Q: The target is ketohydroxyglutarate aldolase from Actinomycetes.

Target sequence: MTEPVTVTVDDDGLARLPEVVAALEAAGMRVERVLAAIGAVTGTAAPDAIGDLRAVAGVDGVEPASAPFRLPPPDSDVQ

Starting binder: DELQIIIKIFFKRARKKFKKLKKEKLKPEVRDKVDNEYKKLIKKIYEKLEKFMPIAASSGGPPGSPGSPEAFFDMLDRELEDYEKILKEIKKQ

Here is the predicted structure of the unmutated complex.
């Protein structure tokens, strides 16, 4: 069974995003959308593949997209 | 949900670019532009989110069915790309 996942790419991964995407696919992710400026790759993966996705070079994190939506508060660091 | 995660990543990226440029030695008028462009971006994204959220929530259908979330994600990605270009132009000053 597969579930929706979102992969966050680090700065090194952004510089070589096509390679990161190819590695994610090789690790078992069905890539549906690549958001190159944001540094996010979305798609589906089996839950037991999540660990392999996290091990891909250039991946900052892997998050299942199951949490309820909440609007983030405005950024208070900049007035 | 996918939207929340994407929004979080968007703001993290935007803040990182903003802070990186603020560390550079900038003329006062250039520094003001950097501050203003960041505030404009944040305000624009928040306003777009407010317009998008009622459509998705009030449709009565499953989340993600009415209005294309994929088009919204593409819009966010394009906004960040445009912000990067603006910062590059400001840095030339």

A: All structures here are modeled, and every effect on binding is an estimate that no experiment has tested.

Q: What does E2Q/I6Q/M53W do to the starting design?

A: Predicted affinity is much lower. Originally, binder Glu2 and Ile6 in the first helix rest against target Thr42, Ala65 and Leu35, while loop residue Met53 meets target Phe69 and Leu71. The edited binder cannot be placed reliably. A polar glutamine beside the leucine or a bulky tryptophan could be responsible, but neither is tested alone.

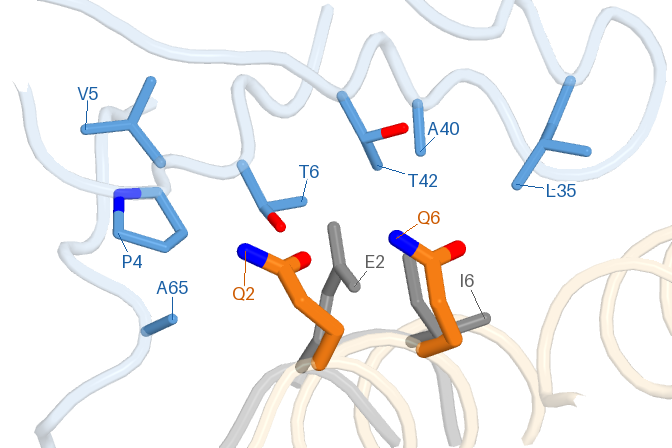
E2Q and I6Q near target Thr6, Leu35, Thr42 and Ala65, with old side chains gray, new ones orange and target residues blue. These views use one predicted model apiece and draw its polar contacts as dashes; the description keeps to bonds found in a majority of the models.

Q: How does L3M/R13E/D77L fare?

A: It has far lower predicted affinity, with no dependable bound structure. Binder Arg13 normally pairs with target Asp11, so a glutamate would bring like charges together. Binder Asp77, in the third helix, hydrogen-bonds to the target backbone at Ala36, Ala37 and Ile38, which a leucine side chain cannot do. Both changes look harsher than replacing Leu3 beside target Phe69.

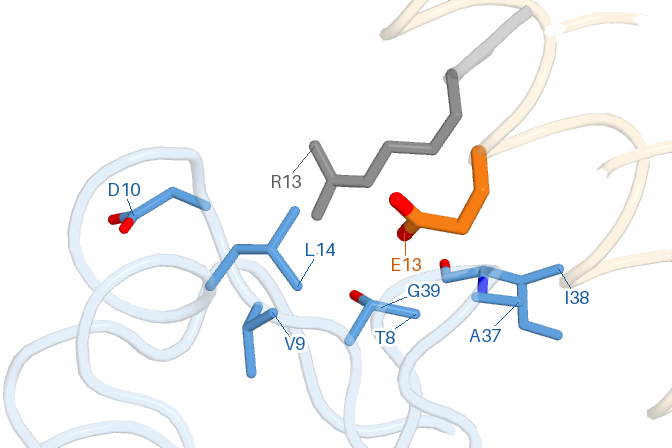
R13E near target Val9, Leu14 and Ile38.

Q: What about Y38F/K39S/F73Y/D74I?

A: Predicted affinity is about the same, so the starting design remains the current lead. The second-helix edits give up contacts with target Asp75 and Val78, while binder Tyr73 keeps the phenylalanine's contacts with target Arg33 and Leu35. Ile74 loses the salt bridge to that arginine, but binder Glu70 forms one, possibly compensating.

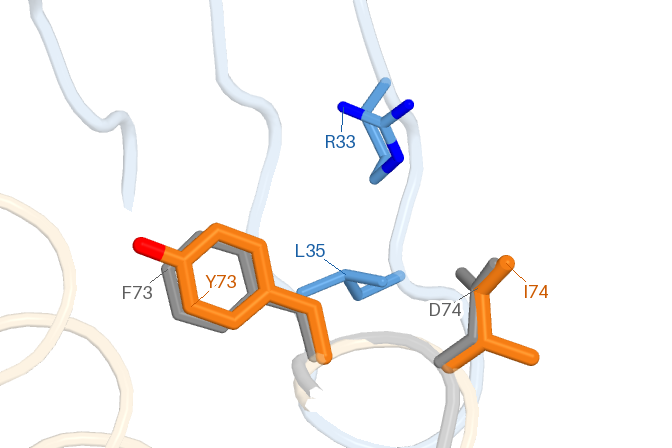
F73Y and D74I beside target Arg33 and Leu35.

Q: And D1W/I6L/K39H/L76M?

A: Here predicted affinity is much lower. Binder Trp1 retains the backbone hydrogen bond to target Ala67, Leu6 adds contacts with target Thr6 and Thr42, and Met76 sits more firmly against target Ile38. The binder's second helix loses touch with target Val78, but that also happens in the previous design without penalty. The contacts do not explain this drop.

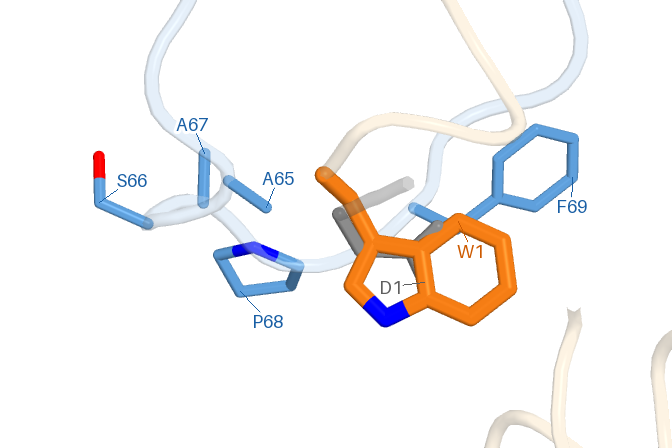
D1W beside target Ala67, Pro68 and Phe69.

Q: What follows from F10L/F11Y/R13V/F73E?

A: The result is far lower predicted affinity, and the binding arrangement becomes uncertain. The binder's original Phe10, Phe11 and Phe73 cover target Ile38, Pro72 and Leu35, respectively. Glu73 would put a charge by that leucine, and Val13 cannot supply the arginine's salt bridge or hydrogen bonds. Either could contribute.

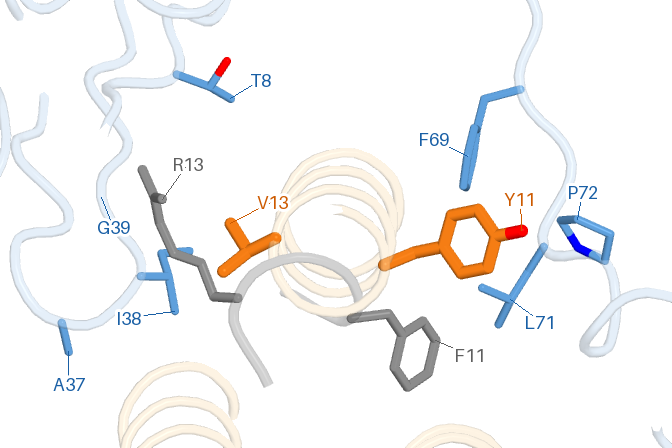
R13V and F11Y with target Ile38, Leu71 and Pro72.

Q: How does D1E/E2Y/R13K compare?

A: Its predicted affinity is much lower. Binder Tyr2 gains hydrogen bonds to target Glu32 and Gly43, but Glu1 loses the backbone bond to target Ala67. Binder Lys13 bonds only to target Val9, giving up Asp11, Leu14 and Ile38. Lysine preserves the charge, yet its shorter reach and smaller tip may not replace arginine's broad hydrogen-bonding group.

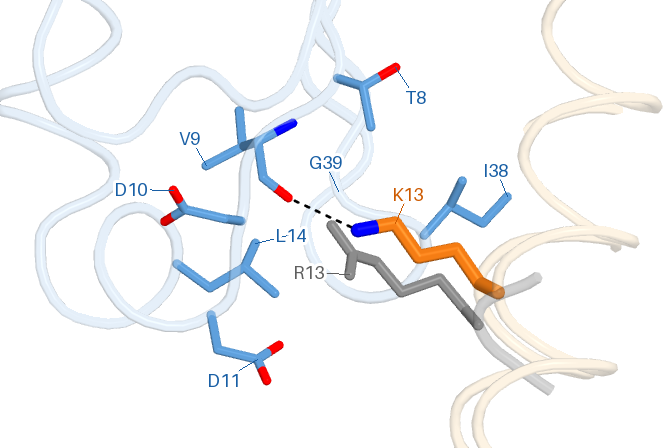
R13K near target Val9, Asp11 and Ile38.

Q: What happens with D1S/E2Q/A56L/E70L?

A: Predicted affinity is higher, and this becomes the current lead. Binder Ser1 makes its backbone bond with target Ala65 instead of Ala67, and Gln2 lies against target Pro4 while bonding to the Val5 backbone. Binder Leu70 still touches target Arg33, and loop residue Leu56 makes no lasting contact. Shedding negative charge may suit this acidic target, though the edits share the credit.

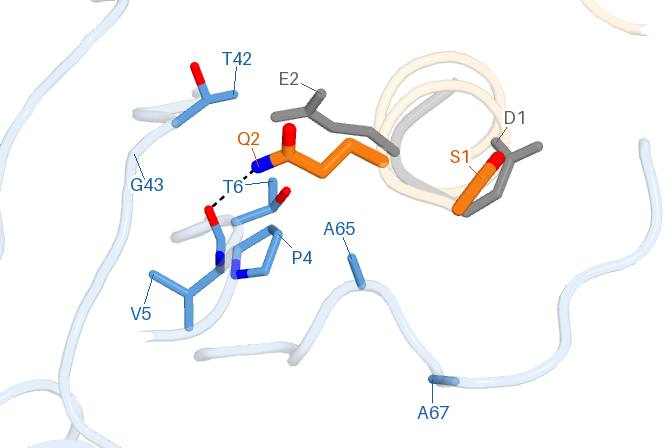
E2Q and D1S near target Pro4, Val5, Ala65 and Ala67.

Q: What does I5N/E81A/E84I do to that design?

A: It gives higher predicted affinity again and takes over as the current lead. Binder Asn5 stays against target Thr6 and adds a hydrogen bond to the Pro64 backbone, which isoleucine's side chain cannot make. Nearby, binder Ser1 and Gln2 gain bonds to target Ser66 and Gly43, although Arg13 loses those to target Val9 and Ile38. Binder positions 81 and 84 only graze target Ala37 before and after, so any benefit there may come from removing acids.

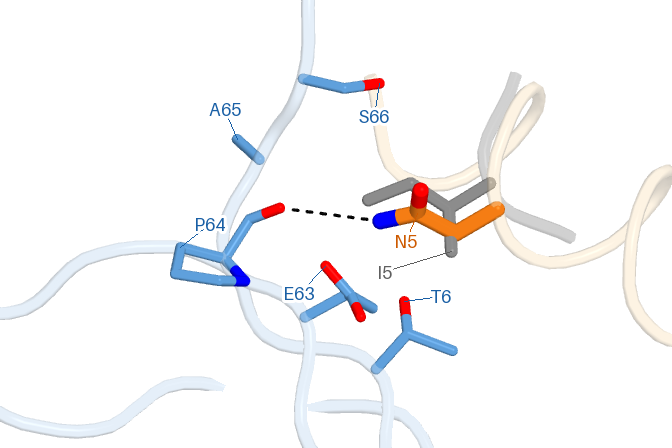
I5N beside target Thr6, Glu63 and Pro64.

Q: Where does I7M/I9V/L70V/D74E land?

A: Predicted affinity is far lower than for the current lead. Binder Met7 trades target Phe69 for Pro72, while Val9 still meets target Thr8 and Ile38, and Val70 and Glu74 stay with target Arg33. Binder Arg13 shifts its backbone bonding from target Ala37 to Val9 and Ile38. Smaller valines may fill space less well, but the contacts offer no clear cause.

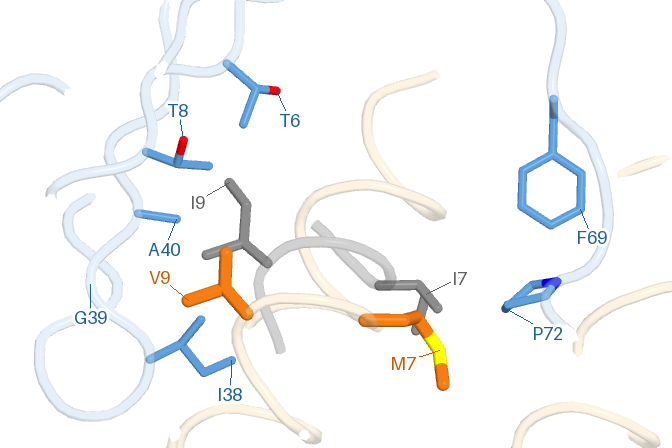
I9V and I7M with target Thr8, Ile38, Phe69 and Pro72.

Q: What is the effect of S1A/L3F/L76M?

A: This design also has much lower predicted affinity. Binder Ala1 keeps the backbone bond to target Ala67 but loses those to Ser66, and Asn5 lets go of target Pro64. Binder Phe3 still touches target Phe69 and Met76 only brushes Ile38, while the second helix loses contacts with target Phe69 and Leu71. The larger ring might crowd this region.

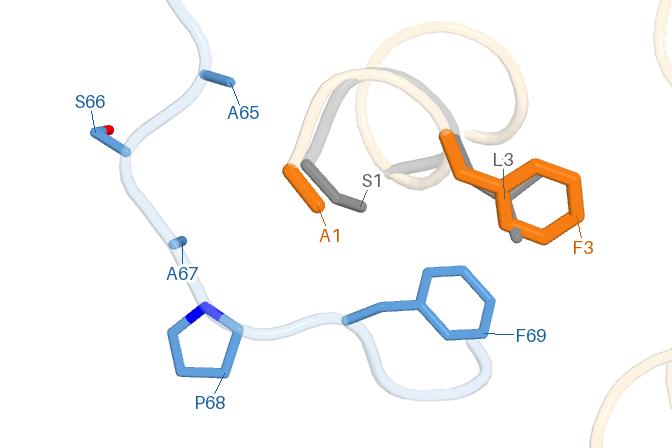
S1A and L3F near target Ser66, Ala67 and Phe69.

Q: And F10R/R15K/E50N/F73H?

A: Far lower predicted affinity comes with a complex that cannot be modeled with confidence. In the current lead, binder Phe10 and Phe73 cover target Ile38 and Leu35, greasy surfaces probably ill suited to arginine and histidine. The design also alters binder Glu50, which touches target Leu71, and Arg15, which skims target Asp77, so the cause is not isolated.

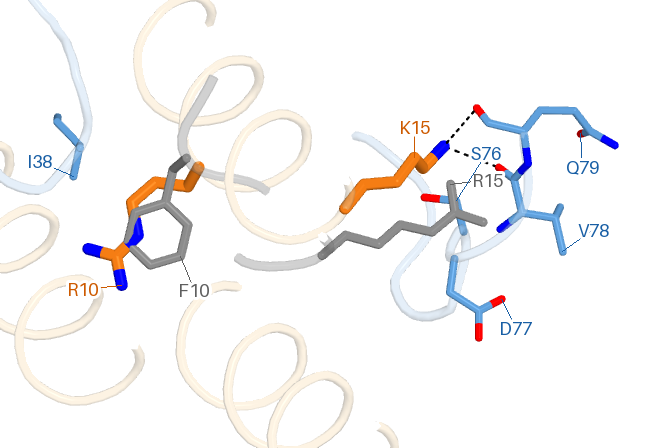
R15K and F10R with target Ile38, Asp77 and Val78.

Q: How does Q4L/R13K/K16I turn out?

A: Predicted affinity is lower. Binder Leu4 stays on target Phe69 but lacks glutamine's hydrogen bond to the Arg70 backbone. Binder Lys13 retains only its contact with target Ile38, and Ile16 no longer engages the target. That leaves target Asp11 without its salt bridges from positions 13 and 16, a plausible cost.

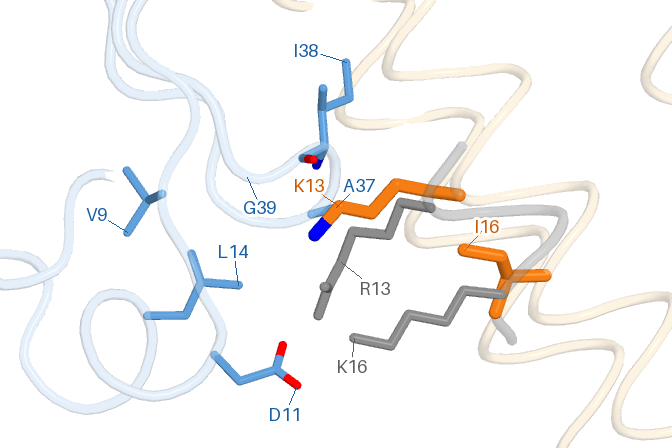
R13K and K16I near target Asp11, Ala37 and Ile38.

Q: What about S1L/N5A/R13I?

A: These edits leave predicted affinity much lower. Binder Leu1 loses the bonds to target Ser66 and Ala67, Ala5 loses target Thr6 and Pro64, and Ile13 touches target Ile38 without bonding to Asp11 or Ala37. Each swaps a polar side chain for a nonpolar one, apparently gaining too little packing in return.

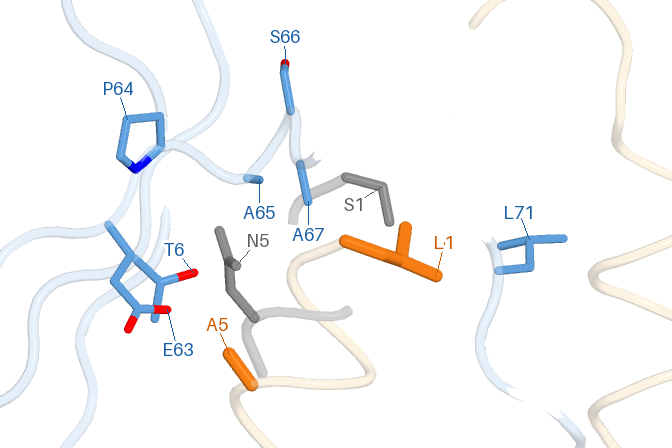
S1L and N5A near target Thr6, Pro64, Ser66 and Ala67.

Q: How does the model treat F10Y/F73L/D77E?

A: It assigns lower predicted affinity. Binder Tyr10 still covers target Ile38, and Glu77 preserves the backbone bonds at target Ala36 through Ile38, though it no longer lies against Ile38. Binder Leu73 loses target Leu35. Since tyrosine keeps that contact in an earlier design, position 73 may need an aromatic ring's size.

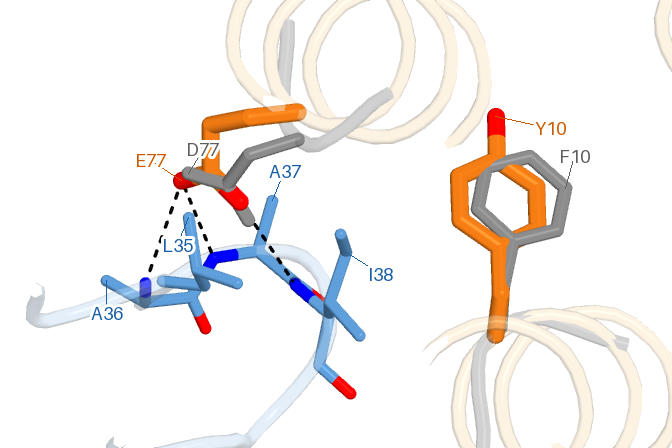
D77E and F10Y beside target Leu35, Ala36, Ala37 and Ile38.

Q: What comes of I9L/R13K/I42V/L49W?

A: Predicted affinity ends up lower. In the binder's second helix, Val42 gains target Pro74 and Trp49 keeps target Phe69 and Leu71. However, binder Leu9 loses target Thr8, Lys13 makes only glancing contacts, and even the unedited Lys16 parts from target Asp11. Once more, lysine does not reproduce arginine's interactions.

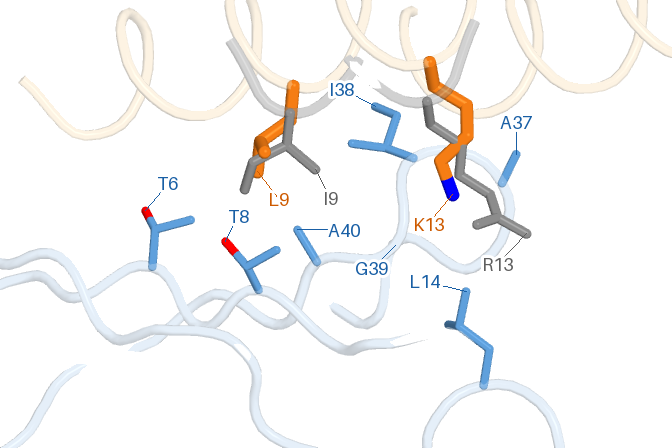
R13K and I9L near target Thr8, Ala37 and Ile38.

Q: And R13L/I42V/E50Q?

A: Relative to the current lead, predicted affinity is lower. Binder Leu13 touches target Ile38 but cannot bond to Asp11 or Ala37, and the Lys16 salt bridge disappears too. Binder Gln50 has a looser contact with target Leu71, and Val42 has no stable partner. Hydrophobic contact alone seems insufficient at position 13.

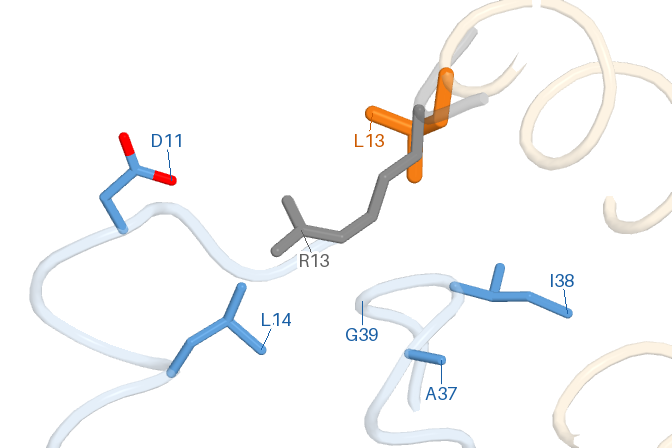
R13L near target Asp11, Ala37 and Ile38.

Q: What does I6V/K12R/I55K do?

A: Predicted affinity is higher, making this the current lead. Binder Arg12 forms a salt bridge with target Asp60, which the lysine only approaches. The smaller Val6 keeps target Leu35 but releases Thr42, while binder Ser1, Gln2 and Ile9 gain target Pro68, Thr42 and Ala40, respectively. Loop residue Lys55 makes no persistent contact. The salt bridge and a closer-fitting helix could both help.

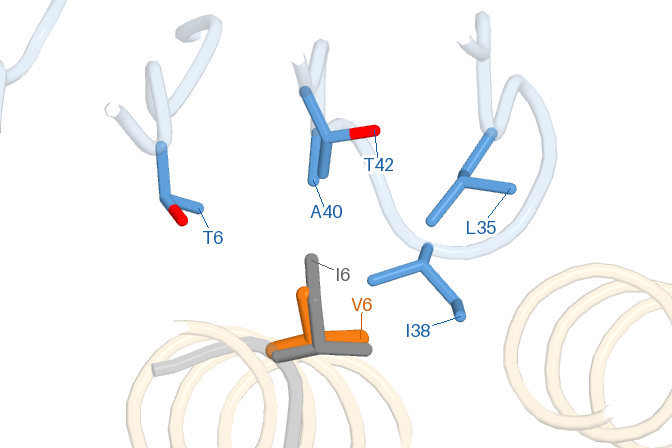
I6V near target Thr6, Leu35 and Thr42.

Q: How about K23A/G60P/P66K?

A: Predicted affinity is essentially unchanged, so these edits are not kept. Binder position 23 in the first helix and loop positions 60 and 66 have no regular target partner before or after. Binder Ile7 and Phe11 pick up target Pro72, without evident benefit.

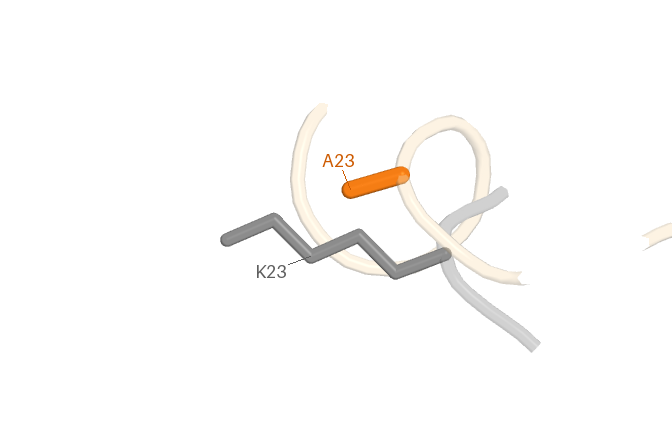
K23A, with no target residue close enough to be drawn.

Q: What happens with R13F/L49I/M53A?

A: The design has much lower predicted affinity. Binder Phe13 touches target Leu14 but abandons Asp11, Ala37 and Ile38. Binder Ile49 and Ala53 keep their partners around target Phe69, with Ile49 adding Pro72, while Val6 and Ile9 lose target Leu35 and Thr8. Losing the arginine may unsettle the first helix, though the other edits could contribute.

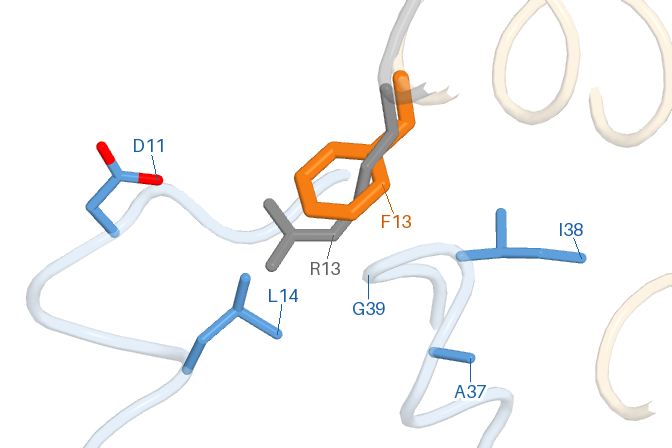
R13F near target Asp11, Leu14 and Ile38.

Q: Which design is best overall?

A: It is the one combining D1S/E2Q/A56L/E70L, I5N/E81A/E84I and I6V/K12R/I55K. Its predicted affinity is far higher than the starting binder's, and its interface is modeled with confidence.

Final binder: SQLQNVIKIFFRRARKKFKKLKKEKLKPEVRDKVDNEYKKLIKKIYEKLEKFMPKLASSGGPPGSPGSPLAFFDMLDRELADYIKILKEIKKQ

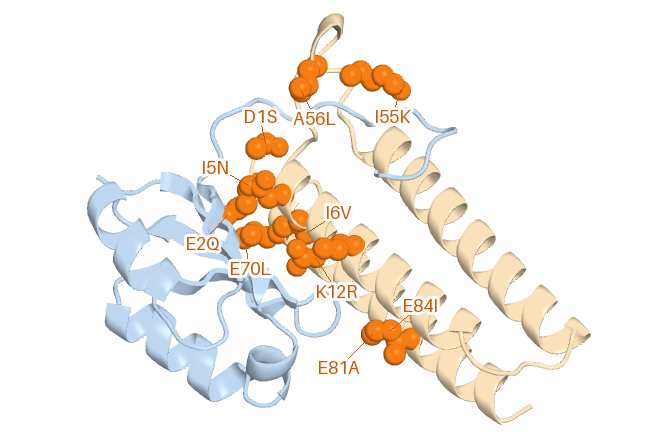
The whole final complex, with the target pale blue, the binder pale orange and side chains that differ from the start shown as orange spheres.

Q: What does this target want from a binder?

A: The predictions favor hydrophobic cover bordered by well-placed polar groups. Binder Val6, Ile9, Phe10, Phe73 and Leu80 cover the area around target Leu35 and Ile38, with an aromatic ring apparently preferred at 73. Binder Leu3, Ile7, Leu49 and Met53 gather around target Phe69, and Tyr46 lies along target Pro72 to Pro74.

Positive side chains suit the target's acids: binder Arg13 and Lys16 pair with Asp11, Arg12 with Asp60, and Arg15 with Asp77. The binder's own Asp77 supplies a carboxylate for the target backbone at Ala36 through Ile38. At the binder's N-terminus, neutral polar Ser1, Gln2, Gln4 and Asn5 are favored, probably for their fit against exposed target backbone.

The predictions argue most consistently against replacing binder Arg13, since every design that does so has lower predicted affinity, even with lysine. They also discourage charged or small polar residues on the hydrophobic patch, and nonpolar replacements for the N-terminal hydrogen bonders. Because the edits always come in groups, these preferences remain inferences.